User: The target is 6-carboxy-5,6,7,8-tetrahydropterin synthase from Parvularcula, possibly a single domain of it, and the binder is a nanobody.

Target: MFEQRYRFHFEAAHQLGANVQDKEHPYAHVHGHSFEVYLILRGEELGPKGWLTDFSRVRQTADDIHALLDHRYLNDIEGLELPTLERLALFIFEKAKPALEKLAAVEVNRPSLGEQVRYEA

Starting nanobody: QVQLVETGGGLVQPGGSLKLSCAASGSISFIMASGWYRQAPGKQRELVATMITERRIHSEDSVKGRFTISRDNAKNTVYLQMNSLKPEDTAVYYCNALIHSGEFENYWGQGTQVTVSS

Here is the predicted structure of the unmutated complex.
């Protein structure tokens, strides 16, 4: 069994919890973070060139997902209206899986907070 | 290193218009959220309008329909279009923004005076 891991990050903001806004500081509940993502691929068989999956395909998939998420207010993205780490991990998995048949898991971290979620298919 | 500078204030007659600008300078990646506040003499600073995205804009009832917040991301500049100005709008206007410049932080400008009087 082989495992490939590919890491990327993006910068985004979100709002979680109660939707009651502080009228004196209405965006005080909007939080910006660096998110770190791992795409995790697994399989037993290597291709003719000796790899599980070409990392250039993995990198392109990550770049496509980065373009969906980076510099965004996550709550405005369809499917991420409540952008918990769990929902973000699932969203990224569903976006990446069609291009990466051996995708087995997605990990999403907020390194500044020491928080991590892993979605395993 | 990151600074917000407001311009466009001044003296205007009731019913007049002004457009305030708030330019962000320094090593900036992007502005995530922004807002305008005002403080009249002897009063606490109060919210005027906010913009997270083009689809998430809020204005206080006292200025709704008269003031419009907007942002030009290419210029890193936030605007407040102020129409139908009243003497009650007389205040120092401050901008605030959540900016990414390696990390996310909130910044305040130093303010620009708006005076509405005959």
């Amino acid at each position: 069994m082989f495992e490939q891991r590919y890491r990327f990050h993006f910068e985004a903001a979100h709002q979680l919890g109660a939707n009651v806004q502080d009228k004196e500081h209405p965006y005080a509940h909007v939080h910006g973070h660096s998110f770190e993502v791992y795409l995790i691929l697994r399989g037993e068989e290597l291709g003719p060139k000796g790899w599980l999956t070409d990392f250039s395909r993995v990198r392109q998939t990550a770049d496509d997902i980065h373009a969906l998420l980076d510099h965004r207010y996550l709550n405005d993205i369809e499917g991420l209206e409540l952008p918990t780490l769990e929902r973000l991990a699932l969203f990224i998995f569903e976006k990446a899986k069609p291009a990466l048949e051996k995708l087995a898991a997605v990990e999403v971290n907020r390194p500044s907070l020491g928080e991590q979620v892993r979605y395993e298919a | 290193q990151v600074q917000l500078v407001e311009t466009g204030g001044g003296l205007v007659q009731p019913g007049g218009s002004l457009k305030l600008s708030c330019a962000a300078s320094g090593s900036i990646s992007f502005i995530m959220a922004s807002g305008w506040y005002r403080q009249a003499p002897g009063k606490q600073r109060e919210l005027v309008a906010t913009m997270i995205t083009e689809r998430r804009i809020h204005s206080e009832d006292s200025v709704k329909g008269r003031f419009t917040i907007s942002r030009d991301n290419a210029k890193n500049t936030v605007y407040l279009q102020m129409n139908s100005l009243k003497p009650e709008d007389t205040a120092v206007y401050y901008c605030n923004a959540l900016i990414h410049s390696g990390e996310f932080e909130n910044y305040w400008g130093q303010g620009t005076q708006v005076t509405v009087s005959s």

Where is the site?

Advisor: It spans the target's strand residues Glu11 to Ala13 and His31 to Ser34, loop residues including Pro26, Tyr27, Val30, His71 and Tyr73, and helical Asp76. Numbering is sequential along each chain, with no antibody scheme. All structures and binding outcomes here are computed, not measured.

User: Is the nanobody mutant with p.Phe30Ile and p.Ser34Ile, both in CDR1, a poorer binder than the starting design?

Advisor: Yes, it is predicted to be poorer. The binder's Phe30 rests against target Glu11 and His71, whereas isoleucine reaches only His71. Binder position 34 loses its faint contact with target Tyr27, and the pose shifts. The missing ring may matter, though either change could be responsible. The starting design remains the incumbent, the best so far.

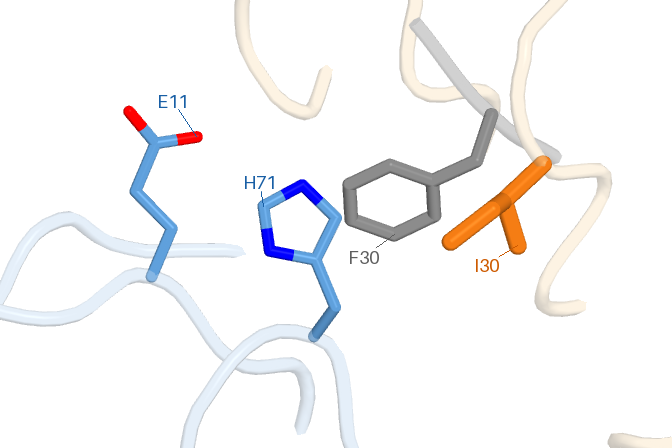
The p.Phe30Ile change beside target Glu11 and His71, with the old side chain gray, the new one orange and target residues blue. These views use one predicted model apiece and draw its polar contacts as dashes; only those that persist from model to model count as bonds in the text.

User: Do p.Ile52Thr in CDR2 and p.Leu98Tyr in CDR3 strengthen or weaken the complex?

Advisor: They are predicted to weaken it greatly, leaving no reliable pose. In the incumbent, Ile52 lies against target Val30 and Tyr73, and Leu98 grazes that same valine. A smaller, polar threonine may cover this hydrophobic patch poorly, or tyrosine may crowd it.

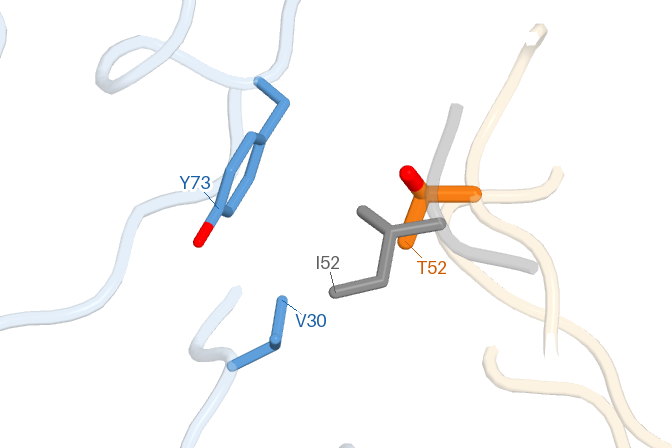
The p.Ile52Thr change overlaid on the incumbent's pose, with target Val30 and Tyr73.

User: In what direction, if any, would p.Thr53Ser and p.Arg56His in CDR2 move binding?

Advisor: Predicted binding stays about where it is. Ser53 keeps threonine's hydrogen bond to target Asp76 but loses contact with target Tyr73. His56 still touches that tyrosine and replaces arginine's salt bridge to Asp76 with a hydrogen bond. Neutral donors seem adequate for this carboxylate, but the incumbent stays.

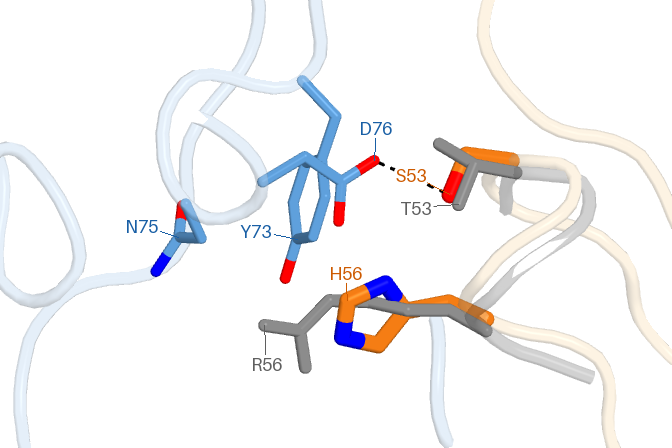
The p.Arg56His and p.Thr53Ser changes with target Tyr73, Asn75 and Asp76.

User: Do p.Ala33Met in CDR1 and p.His100Gln in CDR3 hurt binding?

Advisor: No, modelled binding is essentially unchanged. Binder position 33 trades target Tyr27 for Val30, and Gln100 only brushes target Glu11 and Ser34, without histidine's hydrogen bond to Glu11. The pose shifts, and the binder's Arg56 gains a hydrogen bond to Tyr27, perhaps offsetting the losses. Neither change is kept.

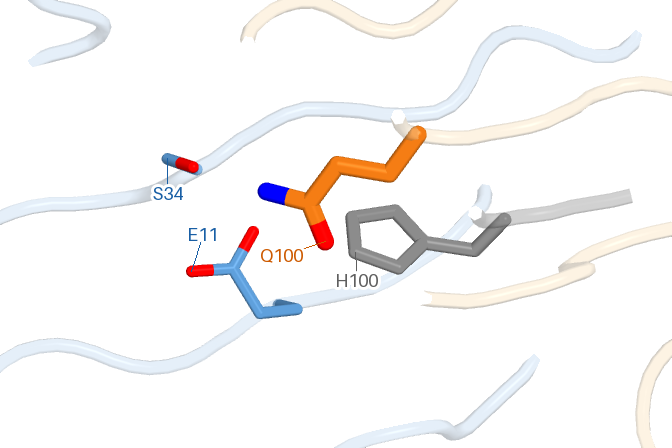
The p.His100Gln change with target Glu11 and Ser34.

User: Would the mutant with p.Phe30Tyr and, in CDR3, p.Asn96Ile bind less well than the incumbent?

Advisor: Yes, it is expected to bind less well, and its placement is uncertain. The binder's Asn96 hydrogen-bonds to target Tyr27, which an isoleucine side chain cannot do. Tyrosine also adds a hydroxyl to the ring lying against target Glu11 and His71. Either could explain the decline.

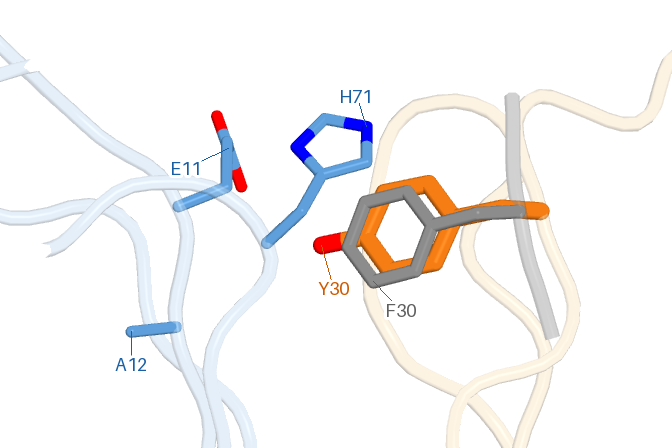
The p.Phe30Tyr change with target Glu11, Ala12 and His71.

User: Is the mutant pairing p.Thr53Ser with p.Phe104Thr in CDR3 a poorer binder?

Advisor: No, it is predicted to be better, and it becomes the incumbent. Ser53 retains the hydrogen bond to target Asp76. Phe104 covers target Glu11, Ala12, Gly32 and His33, while threonine hardly reaches Gly32. However, the binder's Phe30 now extends onto target Ala12 and Ala13, and its Ser29 hydrogen-bonds to Glu11. Removing the bulky ring may let CDR1 settle against the strand, though neither change appears alone.

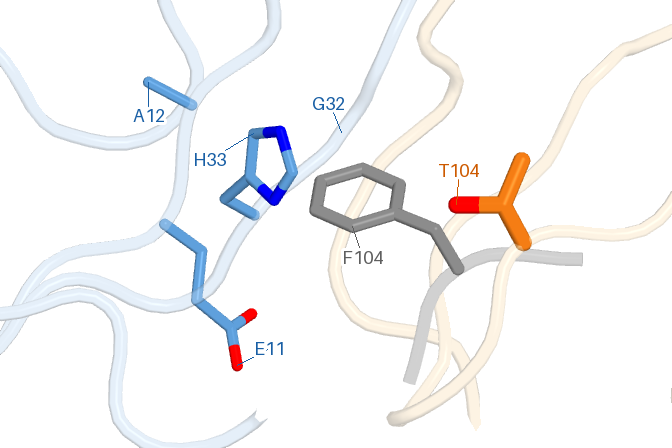
The p.Phe104Thr change with target Glu11, Ala12, Gly32 and His33.

User: Do p.Ser53Phe and p.His100Arg strengthen or weaken that complex?

Advisor: They weaken it sharply in the prediction, and no dependable pose emerges. Phenylalanine cannot make Ser53's hydrogen bond to target Asp76 and needs much more room. Arginine could in principle suit target Glu11, which His100 touches along with target His33, but its own effect is unknown.

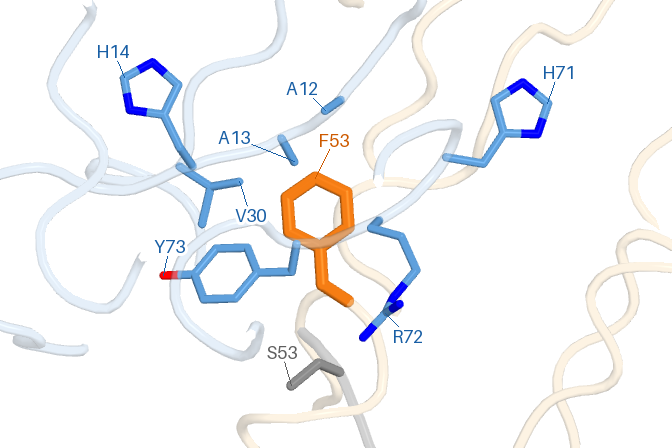
The p.Ser53Phe change overlaid on the incumbent's pose, with target Ala12 to His14, Val30 and His71 to Tyr73.

User: Which way, if any, would p.Gly35Phe in CDR1 and p.Arg55Gly in CDR2 move binding?

Advisor: Far downward, by prediction, with the pose unresolved. The binder's Gly35 makes a backbone hydrogen bond with target Tyr27, a close approach that a large ring could obstruct. Arg55 lies against target Asp76 and hydrogen-bonds to its backbone, and glycine has no side chain to offer there.

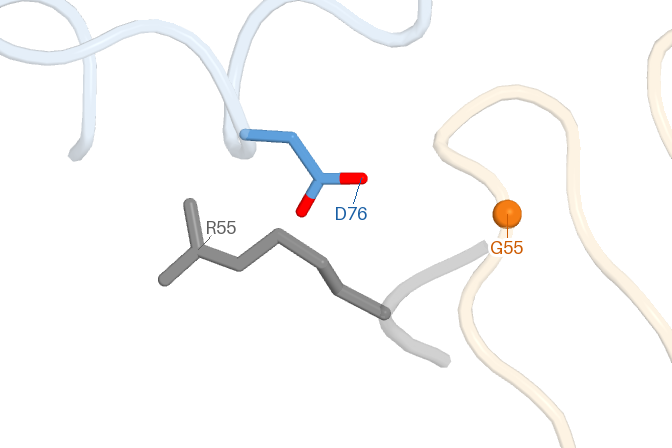
The p.Arg55Gly change overlaid on the incumbent's pose, with target Asp76.

User: Do p.Ser29Arg and p.Ala33Ser in CDR1 hurt binding?

Advisor: Yes, they are predicted to hurt it badly, and the mutant cannot be placed reliably. The incumbent's Ser29 hydrogen-bonds to target Glu11 and His71, and its Ala33 sits against target Tyr27. Arginine may be too long for the serine's niche despite its attractive charge, while serine at 33 makes a nonpolar contact more polar.

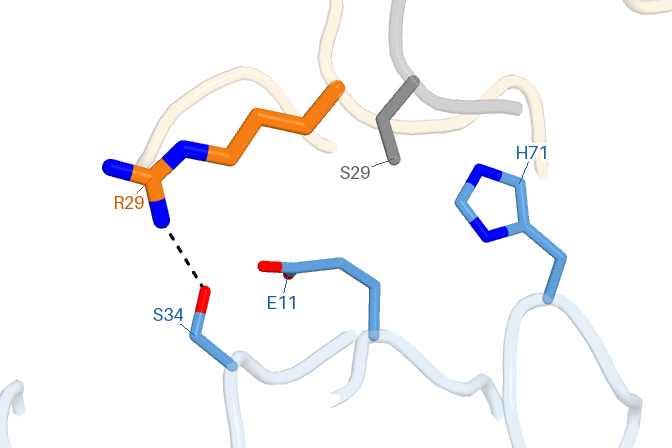
The p.Ser29Arg change with target Glu11, Ser34 and His71.

User: Would the mutant with p.Ser29Gly and p.Phe30Leu bind less well?

Advisor: Yes, much less well, according to the prediction. Gly29 bonds to target His71 through its backbone, but serine's hydrogen bond to target Glu11 disappears, as does the contact between the binder's His100 and Glu11. Leu30 touches the same residues as phenylalanine. A looser hold on Glu11 may contribute, but the contacts do not fully explain so large a drop.

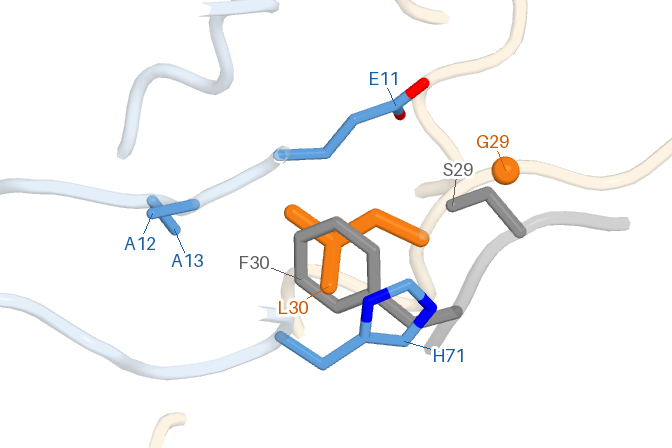
The p.Phe30Leu and p.Ser29Gly changes with target Glu11, Ala12, Ala13 and His71.

User: Is the mutant with p.Thr50Ser in CDR2 and p.Thr104Gln a poorer binder?

Advisor: No, it is a better one in the prediction and takes over as incumbent. Ser50 keeps threonine's contacts with target Pro26 and Tyr27. Where Thr104 only grazes target Gly32, the longer glutamine hydrogen-bonds to the backbone of target Val30 and Gly32. The binder's Ile52 also gains contact with Tyr27. The new hydrogen bonding is a plausible cause, though the serine may contribute.

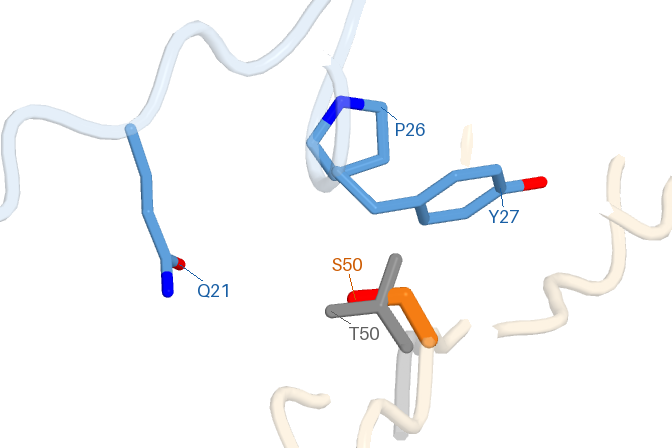
The p.Thr50Ser change with target Gln21, Pro26 and Tyr27.

User: Do p.Arg55Tyr and p.His100Lys strengthen or weaken the complex?

Advisor: They are predicted to strengthen it, and both carry forward into a new incumbent. Lys100 keeps histidine's contacts with target Glu11 and His33, reaches target Gly32 and forms a salt bridge with Glu11. Tyr55 still rests on target Asp76, without arginine's hydrogen bond to the backbone. The charge pairing looks helpful, but its share cannot be separated from the tyrosine's.

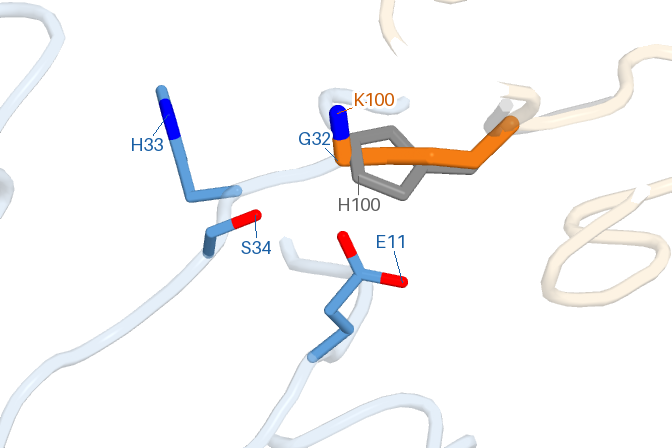
The p.His100Lys change with target Glu11, Gly32, His33 and Ser34.

User: In what direction, if any, would p.Phe30Arg and p.Arg56Asn move binding?

Advisor: Predicted binding falls steeply, and no trustworthy pose remains. The binder's Phe30 spans target Glu11, Ala12, Ala13 and His71, a surface that probably suits a flat nonpolar ring better than a charged chain. Asparagine also gives up Arg56's salt bridge to target Asp76, although the earlier histidine mutant manages without it.

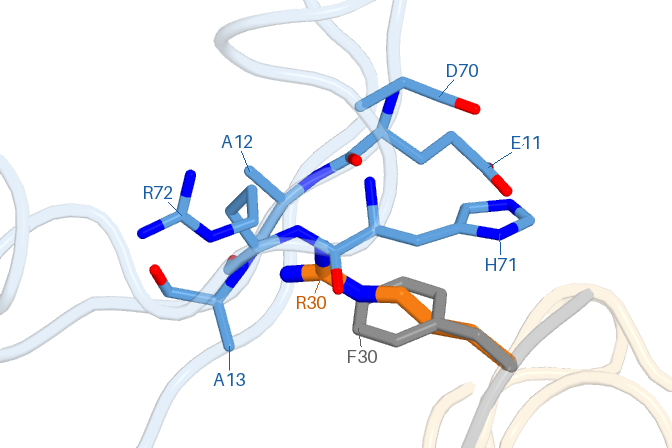
The p.Phe30Arg change overlaid on the incumbent's pose, with target Glu11 to Ala13 and Asp70 to Arg72.

User: Does p.Phe30Arg together with p.Gln104Lys hurt binding?

Advisor: Yes, severely in the prediction, again without a reliable pose. The ring is gone, and lysine replaces the amide that bonds to the backbone of target Val30 and Gly32. Arginine at binder position 30 is common to both mutants, which makes it a suspect without clearing its partners.

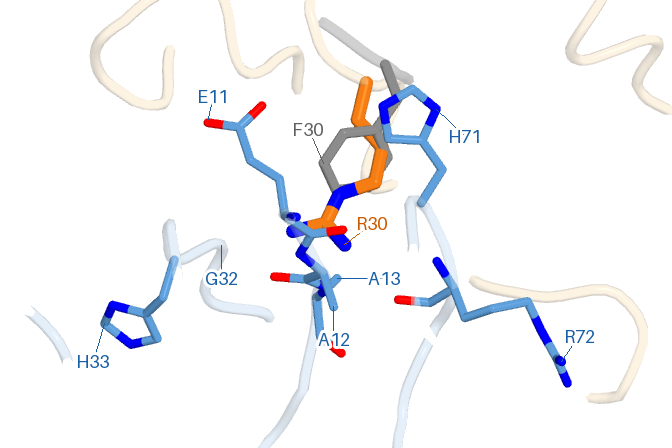
The p.Phe30Arg change overlaid on the incumbent's pose, with target Glu11 to Ala13, Gly32, His33, His71 and Arg72.

User: Would the mutant with p.Ile52Phe and p.Gln104Gly bind less well?

Advisor: Yes, it is expected to bind far less well, and its position on the target is uncertain. Ile52 fits among target Tyr27, Val30 and Tyr73, where phenylalanine may be too bulky. Glycine also removes Gln104's side-chain hydrogen bonding to the target backbone.

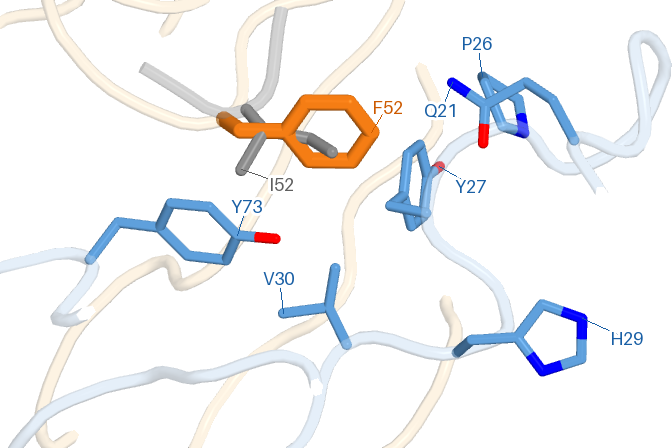
The p.Ile52Phe change with target Gln21, Pro26, Tyr27, His29, Val30 and Tyr73.

User: Is the mutant with p.Ser29Arg and p.Phe30Thr a poorer binder?

Advisor: Yes, it is predicted to be far poorer, with no dependable pose. It replaces both the hydroxyl that bonds to target Glu11 and His71 and the ring that covers them and target Ala12 and Ala13. Threonine is probably too small for that surface. The incumbent stands.

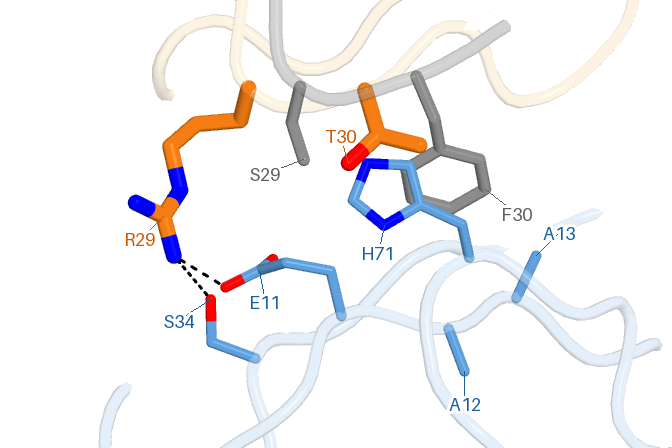
The p.Phe30Thr and p.Ser29Arg changes with target Glu11, Ala12, Ala13, Ser34 and His71.

User: Which design is best overall?

Advisor: The incumbent, which differs from the start by p.Thr50Ser, p.Thr53Ser, p.Arg55Tyr, p.His100Lys and p.Phe104Gln. It is predicted to bind far better than the starting nanobody, with moderate confidence in the interface.

Final nanobody: QVQLVETGGGLVQPGGSLKLSCAASGSISFIMASGWYRQAPGKQRELVASMISEYRIHSEDSVKGRFTISRDNAKNTVYLQMNSLKPEDTAVYYCNALIKSGEQENYWGQGTQVTVSS

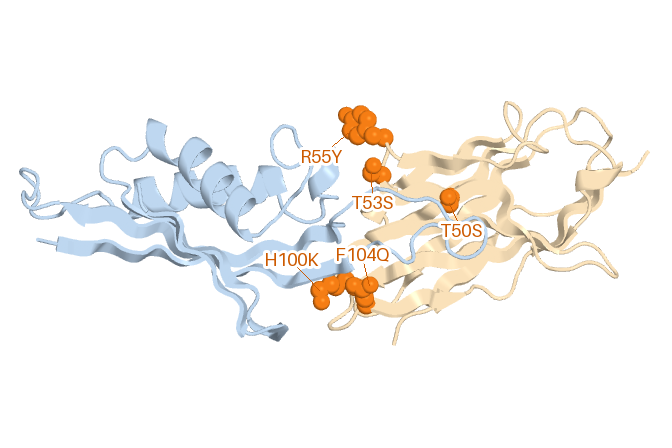
The whole final complex, with the target pale blue, the binder pale orange and side chains that differ from the start as orange spheres.

User: What does this target want from a binder?

Advisor: Around target Glu11, Ala12, Ala13 and His71, the predictions favor a small hydroxyl at binder position 29, phenylalanine at 30 and lysine at 100 to pair with the glutamate. At binder position 104 they favor glutamine, whose amide reaches the backbone of target Val30 and Gly32.

Around target Pro26, Tyr27, Val30 and Tyr73, they favor keeping the binder's small Ala33, Gly35 and Ser50, its aliphatic Ile52 and Leu98, and its hydrogen-bonding Asn96. Target Asp76 is served by a small hydroxyl at binder position 53, tyrosine at 55 and a donor at 56, either arginine or, in the earlier background, histidine.

They argue against replacing the binder's Ser29, Phe30 or Ile52, and against large rings at 35 or 53. Because the changes all come in pairs, these preferences for individual positions remain inferences.